# Designing an antibody against a DUF2442 protein

The target is a DUF2442 domain-containing protein from a Gammaproteobacteria bacterium.

Target sequence: MDETLIWRQCTDASERPMWCLLERIETSSITCTQGVYVIWHGGDEPETVRVGQAFFQPLAETLEALRGDEEVLAFRANGLFVTWAEVADAHKLDGVERYLGDRLEPLLGRRLAADPIEVNLPWGDE

Starting antibody Fv, each chain numbered sequentially: VH: QVQLVQSGAEVKKPGASVKVSCKASGYNFTSFSMHWVRQAPGQGLEWMGWISPLLGEANYTQMFQGRVTMTRDTSISTAYMEVSRLRSDDTAVYYCARTGSFLINDPAMGVWGKGTTVTVSS VL: QSALTQPPSASGSPGQSVTISCTGTSSDVGYLFRVSWYQQHPGKAPKLMIYEDSERASGVPDRFSGSKSGNTASLTVSGLQAEDEADYYCSSVTSDGKLVFGGGTKLTVL

Co-folded model of the target and the binder:
């Protein structure tokens, strides 16, 4: 594992960790500007919808745009969840996104040509 | 089509301030970051910083020691760049330039304004 | 002061090939990341030629090509033509997410 990421979560009414709903995140409260994100849908067989990054367009701005993206919204019937993680070194963004794309096989987007940088998955390695 | 129209040339004295505008058209202004780049006569390109039009947050280089401010007015799709305490070596052409879409992970500047000449002389 | 080093000039005859280099020179750059190349004719705004190290921008002839190996990027102009006479700038992204330009290369067509 080349990098260890802190995947951000929301909290439920009992202040316990839960994955954030894309439609309900308060993007103005996101302090991480440079990093990666993962969007997936719920249901009996969840699938990763999109993986991506942000650095010149801040993460909050990127997620706000994705919240209105018609291709992403096509998967909303079972709920759309999101998590993100800071990547402090911009030079690692493409490698991290590449690795996540290889492992999570998102339904949208395309694979980057960068050499992959291994990271922990949001749900763990198991 | 996509255009960036900049304000006209300025002549200023040392110690004054200048505010250059960049009006965007042909695209959703809040969906793309805006860069400012300057070029002194006979010199190369110098990146000054960028602003997020959605959030109003800016990131600057250290070269101005707190002399530059980047802002925007989303109601008229216009970005602004102000340099205070001007020196003669701030004489340059100042460009605004837009990055690609929010889903593109390369900061390349594909759309440029024509430039605003700022001359600082006593 | 540029963290990217380009030769100040380059030249070639019509029909030949010229390669312009761009090398990272500071610890903050470390190595080149997301290299872009810009062409600038006198009195004009820069024009994007290459992005993502090697991708041509829309409308750029395929005789312009970009490559990167280690901490050096290259712009190659093959089949040199008179209109290729211009200044060329590389750019890269530092580890803290800032953009830097090289010092520029004046390309002369002999």
């Amino acid at each position: 594992m080349d990098e260890t990421l802190i995947w951000r979560q929301c909290t439920d009414a009992s202040e316990r960790p839960m994955w954030c709903l894309l439609e309900r995140i308060e993007t103005s409260s996101i302090t991480c500007t440079q990093g990666v994100y993962v969007i997936w849908h719920g249901g009996d067989e969840p699938e990763t919808v999109r993986v991506g990054q942000a650095f010149f367009q801040p993460l909050a701005e990127t997620l706000e745009a994705l919240r209105g993206d018609e291709e992403v919204l096509a998967f909303r019937a079972n709920g759309l969840f999101v998590t993100w993680a800071e990547v402090a070194d911009a030079h690692k963004l493409d490698g991290v996104e590449r690795y996540l794309g290889d492992r999570l096989e998102p339904l949208l987007g395309r694979r980057l040509a960068a050499d992959p940088i291994e990271v922990n998955l949001p749900w763990g390695d198991e | 089509q996509v255009q960036l129209v900049q304000s006209g040339a300025e002549v200023k004295k040392p110690g004054a301030s200048v505010k250059v505008s960049c009006k965007a058209s042909g695209y959703n202004f809040t969906s793309f970051s805006m860069h400012w780049v300057r070029q002194a006569p006979g010199q190369g390109l110098e990146w000054m910083g960028w602003i997020s039009p959605l959030l109003g947050e800016a990131n600057y280089t250290q070269m101005f020691q707190g002399r530059v401010t980047m802002t925007r007015d989303t109601s008229i799709s216009t970005a602004y760049m102000e340099v205070s305490r001007l020196r003669s070596d701030d004489t340059a052409v100042y460009y605004c330039a837009r990055t690609g879409s929010f889903l593109i992970n390369d900061p390349a500047m594909g759309v440029w304004g024509k430039g605003t000449t700022v001359t600082v002389s006593s | 002061q540029s963290a990217l080093t380009q030769p100040p000039s380059a030249s070639g005859s019509p029909g030949q090939s010229v390669t312009i280099s761009c090398t990272g020179t500071s610890s903050d750059v470390g190595y080149l990341f997301r290299v872009s190349w810009y062409q600038q004719h006198p009195g004009k705004a820069p024009k994007l030629m290459i992005y993502e190290d090697s991708e041509r921008a829309s409308g750029v002839p395929d005789r312009f090509s970009g490559s990167k190996s280690g901490n050096t990027a290259s712009l190659t102009v093959s089949g040199l033509q008179a209109e290729d006479e211009a200044d060329y700038y590389c750019s890269s992204v530092t580890s803290d997410g800032k953009l830097v330009f090289g010092g520029g290369t004046k390309l002369t067509v002999l």

All structures and binding outcomes here are computed predictions, not measurements.

## 1. Light-chain glycine 97 to isoleucine

Gly97, in CDR-L3, only grazes target Gln34, Phe55, Phe56 and Ala90. Does isoleucine improve or worsen binding relative to the starting design, our first reference?

Prediction: It improves it, and this variant becomes the reference. Ile97 rests against Phe55 and Phe56, probably covering aromatic surface that glycine cannot reach.

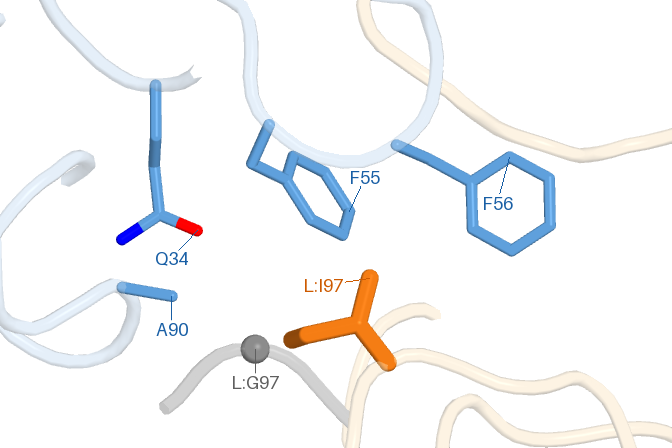
Light-chain glycine 97 to isoleucine near target Phe55 and Phe56, with the old residue gray, the new one orange and the target blue. These views use one predicted model apiece and draw its polar contacts as dashes; the text goes by what most predictions agree on, which may be fewer bonds.

## 2. Heavy-chain isoleucine 104 to leucine, light-chain phenylalanine 33 to leucine

Ile104 contacts target Thr62, Ala65 and Leu66, while Phe33 lies against target Phe55. Do two leucines push affinity up or down?

Prediction: Down. Leu104 has no consistent contact, and Leu33 hardly reaches Phe55. Either loss of packing could be responsible.

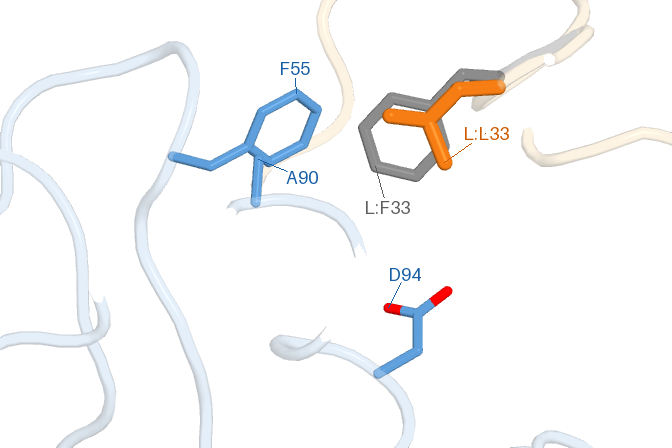
Light-chain phenylalanine 33 to leucine, with target Phe55, Ala90 and Asp94.

## 3. Heavy-chain phenylalanine 102 to tyrosine

Phe102, in CDR-H3, has no stable target contact in the reference. Is tyrosine an improvement?

Prediction: Yes, and it is kept. Tyr102 packs against target Ala65, Leu66 and Asp69 and hydrogen-bonds to Asp69, so the hydroxyl likely anchors the ring. Heavy-chain Asn105 also gains hydrogen bonds.

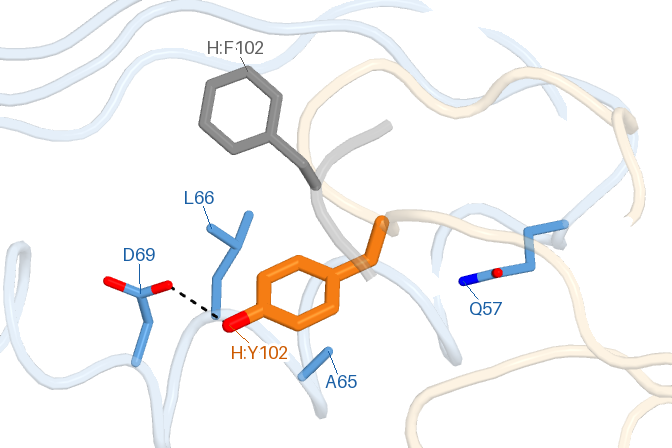
Heavy-chain phenylalanine 102 to tyrosine near target Ala65, Leu66 and Asp69, with the old binder overlaid on the new pose.

## 4. Heavy-chain serine 52 to glycine and asparagine 105 to serine

Ser52 touches target Pro58. Asn105 hydrogen-bonds to target Thr62 and the backbone of Gln53, Phe55 and Gln57. Does shrinking both cost any binding?

Prediction: Yes, a great deal. Both replacements barely reach the target, the pose shifts, and heavy-chain Ser31 and Ser33 lose hydrogen bonds. The damage may come from that rearrangement, which cannot be pinned on either change.

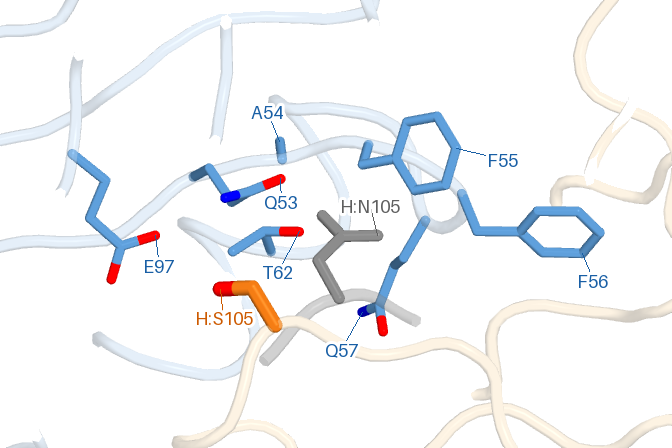
Heavy-chain asparagine 105 to serine, with target Gln53, Phe55, Gln57 and Thr62.

## 5. Heavy-chain phenylalanine 32 to asparagine, light-chain arginine 34 to tyrosine

Phe32 skims target Gln57 and Glu61. Arg34 forms a salt bridge with target Asp94, hydrogen-bonds to Gln53 and contacts Phe55. Does this pair improve or worsen binding?

Prediction: It worsens it sharply, leaving no reliable pose. Losing the salt bridge is a plausible cause, though Phe32 might also support its own loop.

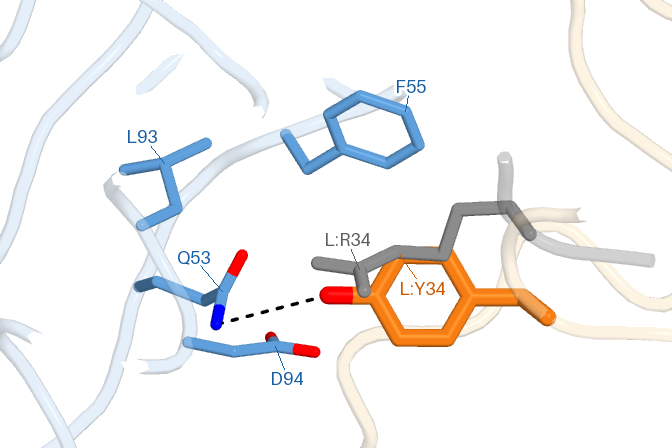
Light-chain arginine 34 to tyrosine, with target Gln53, Phe55 and Asp94.

## 6. Heavy-chain leucine 54 to tyrosine and asparagine 105 to glycine

Leu54, in CDR-H2, sits against target Ala60, Glu61 and Glu64, and Asn105 holds the hydrogen bonds described above. Does affinity go up or down?

Prediction: Up, and both changes carry forward. Tyr54 keeps leucine's contacts and adds hydrogen bonds to target Thr27, Glu64 and the Ser28 backbone. Gly105 makes only glancing contact. Tyrosine's reach may explain the gain, but it is not tested alone; Asn105's bonds appear dispensable here.

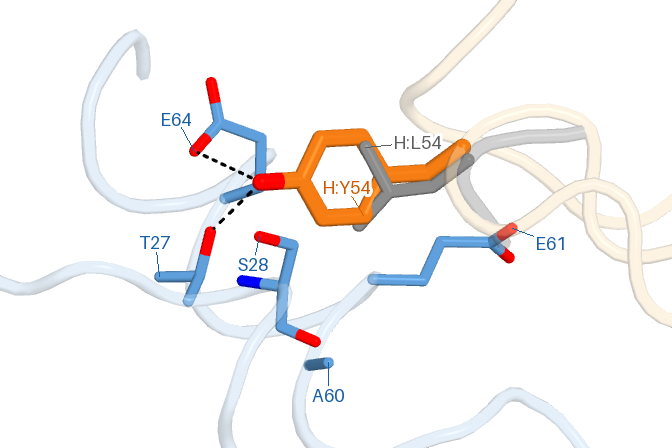
Heavy-chain leucine 54 to tyrosine, with target Thr27, Ser28, Ala60, Glu61 and Glu64.

## 7. Heavy-chain isoleucine 104 to threonine

In the current reference, Ile104 has no lasting target contact. Is threonine an improvement?

Prediction: No, it is roughly equal, so isoleucine stays. Thr104 just brushes target Gln53, suggesting this position now contributes little.

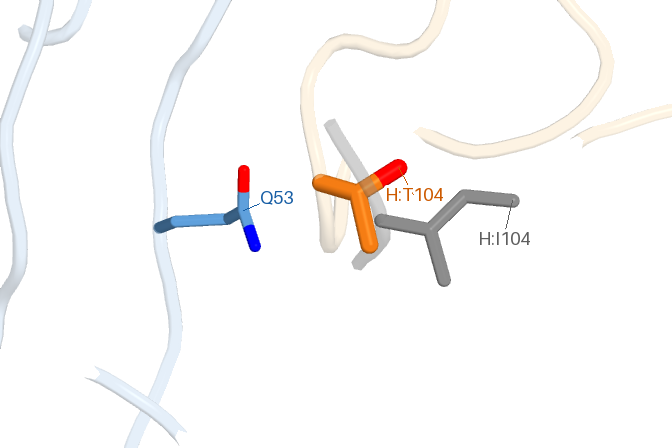
Heavy-chain isoleucine 104 to threonine beside target Gln53.

## 8. Light-chain isoleucine 97 to lysine

Ile97 covers target Phe55 and Phe56. Does lysine cost any binding?

Prediction: Yes, binding weakens. Lys97 hydrogen-bonds to target Gln34 and the Phe55 backbone but leaves Phe56. The polar contacts apparently do not repay the lost hydrophobic packing.

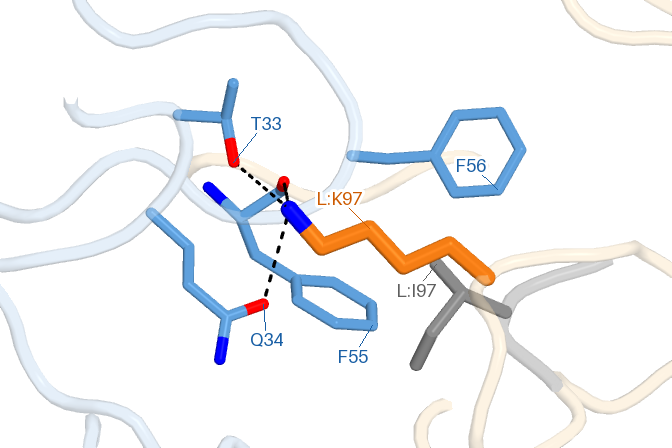
Light-chain isoleucine 97 to lysine, with target Gln34, Phe55 and Phe56.

## 9. Heavy-chain tyrosine 54 to valine, light-chain lysine 98 to phenylalanine

Tyr54 spans target Thr27, Ser28, Ala60, Glu61 and Glu64, while Lys98 scarcely meets target Phe56. Do these changes improve or worsen binding?

Prediction: They worsen it greatly, and the complex has no dependable arrangement. Valine lacks tyrosine's reach and hydroxyl, a likely problem, although Phe98 may share the blame.

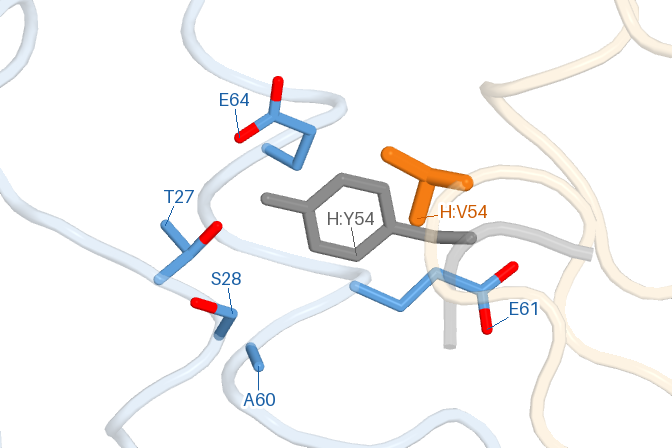
Heavy-chain tyrosine 54 to valine, with target Thr27, Ser28 and Glu64.

## 10. Heavy-chain serine 33 to alanine, light-chain isoleucine 97 to arginine

Ser33 hydrogen-bonds to target Gln57 and Glu61, and Ile97 lies on target Phe55 and Phe56. Does this pair push affinity up or down?

Prediction: Far down. Ala33 loses those bonds. Arg97 hydrogen-bonds to target Thr33 but, like lysine, gives up Phe56. Heavy-chain Trp47 also loses Phe56. Both changes plausibly contribute.

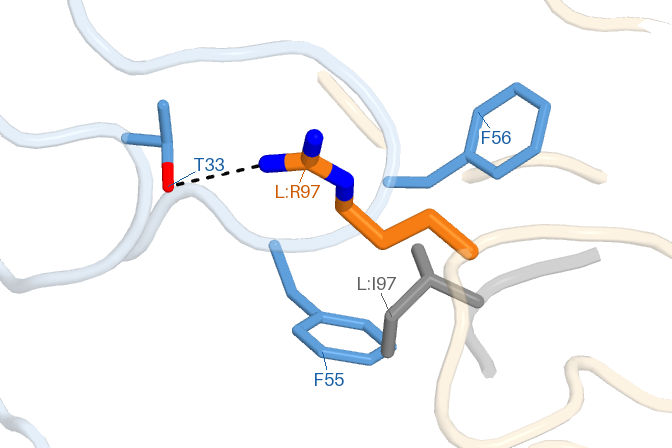
Light-chain isoleucine 97 to arginine near target Thr33, Phe55 and Phe56, with the old binder overlaid on the new pose.

## 11. Heavy-chain threonine 99 to asparagine, light-chain glutamate 52 to serine

Thr99 hydrogen-bonds to target Gln57, and Glu52 has no persistent target contact. Is this variant an improvement on the reference?

Prediction: Yes, and it becomes the reference. Asn99 keeps the Gln57 bond, Ser52 remains unengaged, and light-chain Leu99 gains contact with target Phe56. These contacts do not clearly explain the gain.

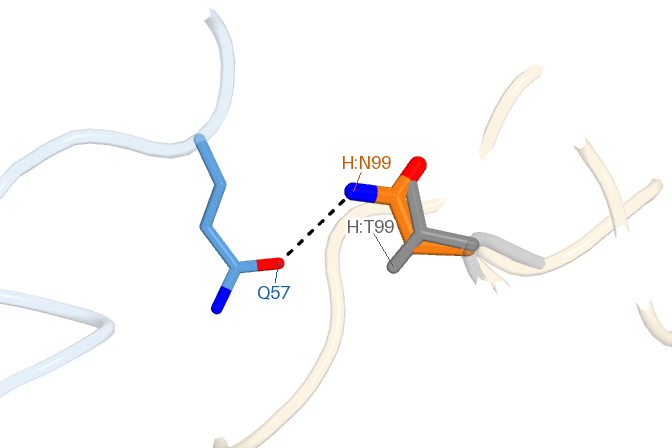
Heavy-chain threonine 99 to asparagine beside target Gln57.

## 12. Heavy-chain tyrosine 102 to histidine

Tyr102 lies along target Ala65 and Leu66 and hydrogen-bonds to Asp69. Does histidine cost any binding?

Prediction: Yes, binding drops. His102 retains only Ala65. With phenylalanine also trailing tyrosine, the position seems to want both a ring and a hydrogen-bond donor that reaches Asp69.

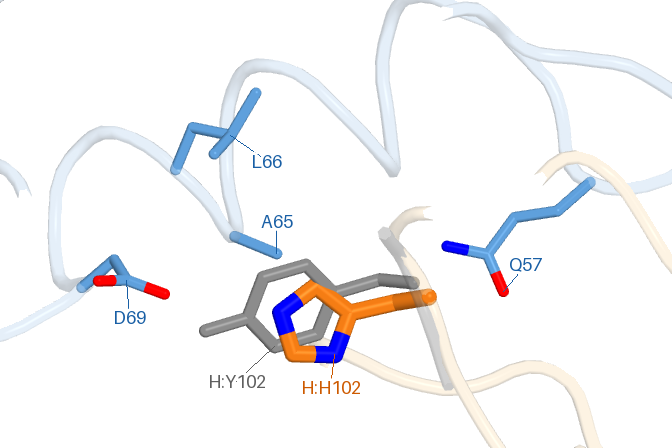
Heavy-chain tyrosine 102 to histidine, with target Ala65, Leu66 and Asp69.

## 13. Heavy-chain tryptophan 50 to isoleucine and serine 52 to glutamine

Trp50 presses on target Phe56 and Pro58, while Ser52 touches Pro58 and hydrogen-bonds to Glu61. Does this pair improve or worsen binding?

Prediction: It worsens it severely, with no trustworthy pose. Isoleucine may lack the broad face needed here, and glutamine may crowd Pro58.

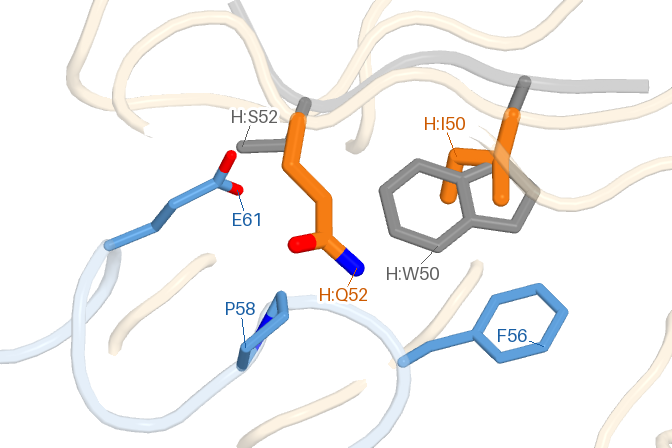
Heavy-chain tryptophan 50 to isoleucine and serine 52 to glutamine, with target Phe56, Pro58 and Glu61.

## 14. Heavy-chain phenylalanine 32 to glycine, light-chain valine 93 to glutamate

Phe32 lightly touches target Gln57 and Glu61, and Val93 nestles against target Phe55 and Phe56. Does affinity go up or down?

Prediction: Steeply down, and the antibody cannot be placed with confidence. Burying a charge against two aromatic rings is probably costly, and glycine could loosen CDR-H1.

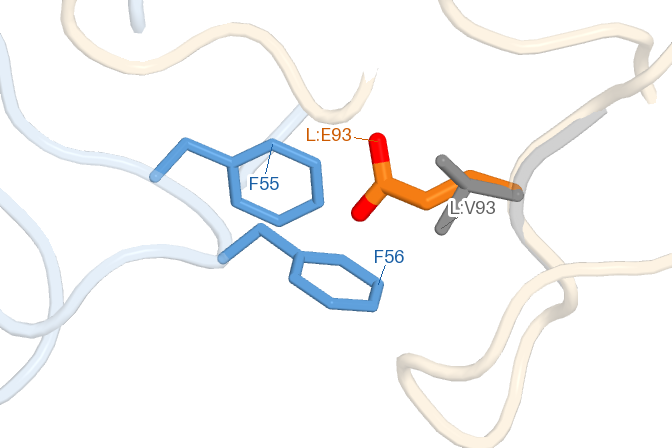
Light-chain valine 93 to glutamate near target Phe55 and Phe56, with the variant overlaid on the earlier pose.

## 15. Heavy-chain phenylalanine 32 to tryptophan and leucine 55 to isoleucine

Phe32 still only skims target Gln57 and Glu61, while Leu55 contacts target Ser28, Pro58 and Ala60. Is this variant an improvement?

Prediction: No, a large step backward. Trp32 gains a backbone hydrogen bond to Glu61, but Ile55 keeps only Pro58. Lost packing or the larger ring could matter, though the contacts hardly explain so large a drop.

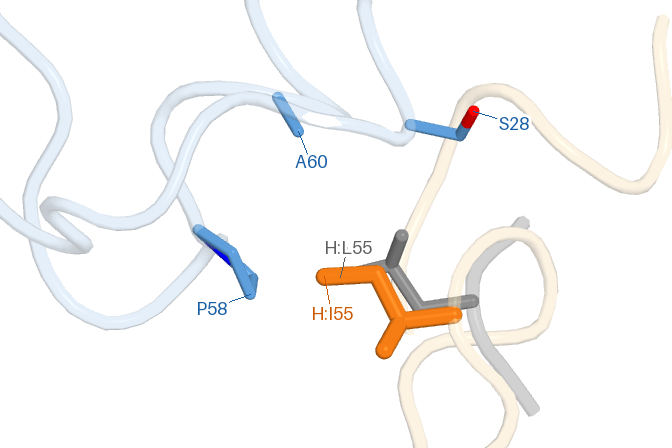
Heavy-chain leucine 55 to isoleucine, with target Ser28, Pro58 and Ala60.

## What this target wants

Variant 11 is the best overall, predicted to bind far better than the start. It carries heavy-chain Tyr54, Asn99, Tyr102 and Gly105, plus light-chain Ser52 and Ile97.

Final sequence: VH: QVQLVQSGAEVKKPGASVKVSCKASGYNFTSFSMHWVRQAPGQGLEWMGWISPYLGEANYTQMFQGRVTMTRDTSISTAYMEVSRLRSDDTAVYYCARNGSYLIGDPAMGVWGKGTTVTVSS VL: QSALTQPPSASGSPGQSVTISCTGTSSDVGYLFRVSWYQQHPGKAPKLMIYSDSERASGVPDRFSGSKSGNTASLTVSGLQAEDEADYYCSSVTSDIKLVFGGGTKLTVL

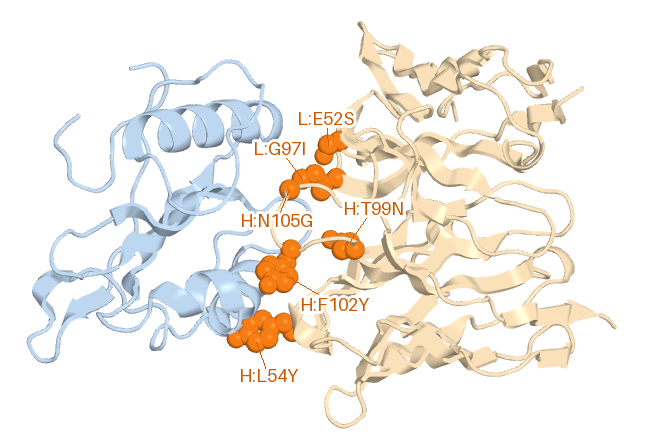
The final complex, with the target pale blue, the binder pale orange and the changed side chains as orange spheres.

The predictions favor hydrophobic cover for target Phe55 and Phe56, supplied by light-chain Phe33, Val93, Ile97 and Leu99 and heavy-chain Trp47, Trp50 and Pro107. Heavy-chain Leu55 extends the packing to target Pro58 and Ala60.

Around that core, they favor polar groups with matching partners. On the heavy chain, Tyr102 reaches target Asp69, Tyr54 reaches Thr27 and Glu64, small serines at 33 and 52 meet Glu61, and Asn99 meets Gln57. Light-chain Arg34 pairs with target Asp94.

They disfavor charged replacements at light-chain 93 and 97 and shorter side chains in place of either heavy-chain tyrosine. Heavy-chain Phe32 also looks worth keeping, since every variant replacing it fares much worse. Like much of this advice, that rests on paired changes; the cleanest evidence is for light-chain Ile97 and heavy-chain Tyr102.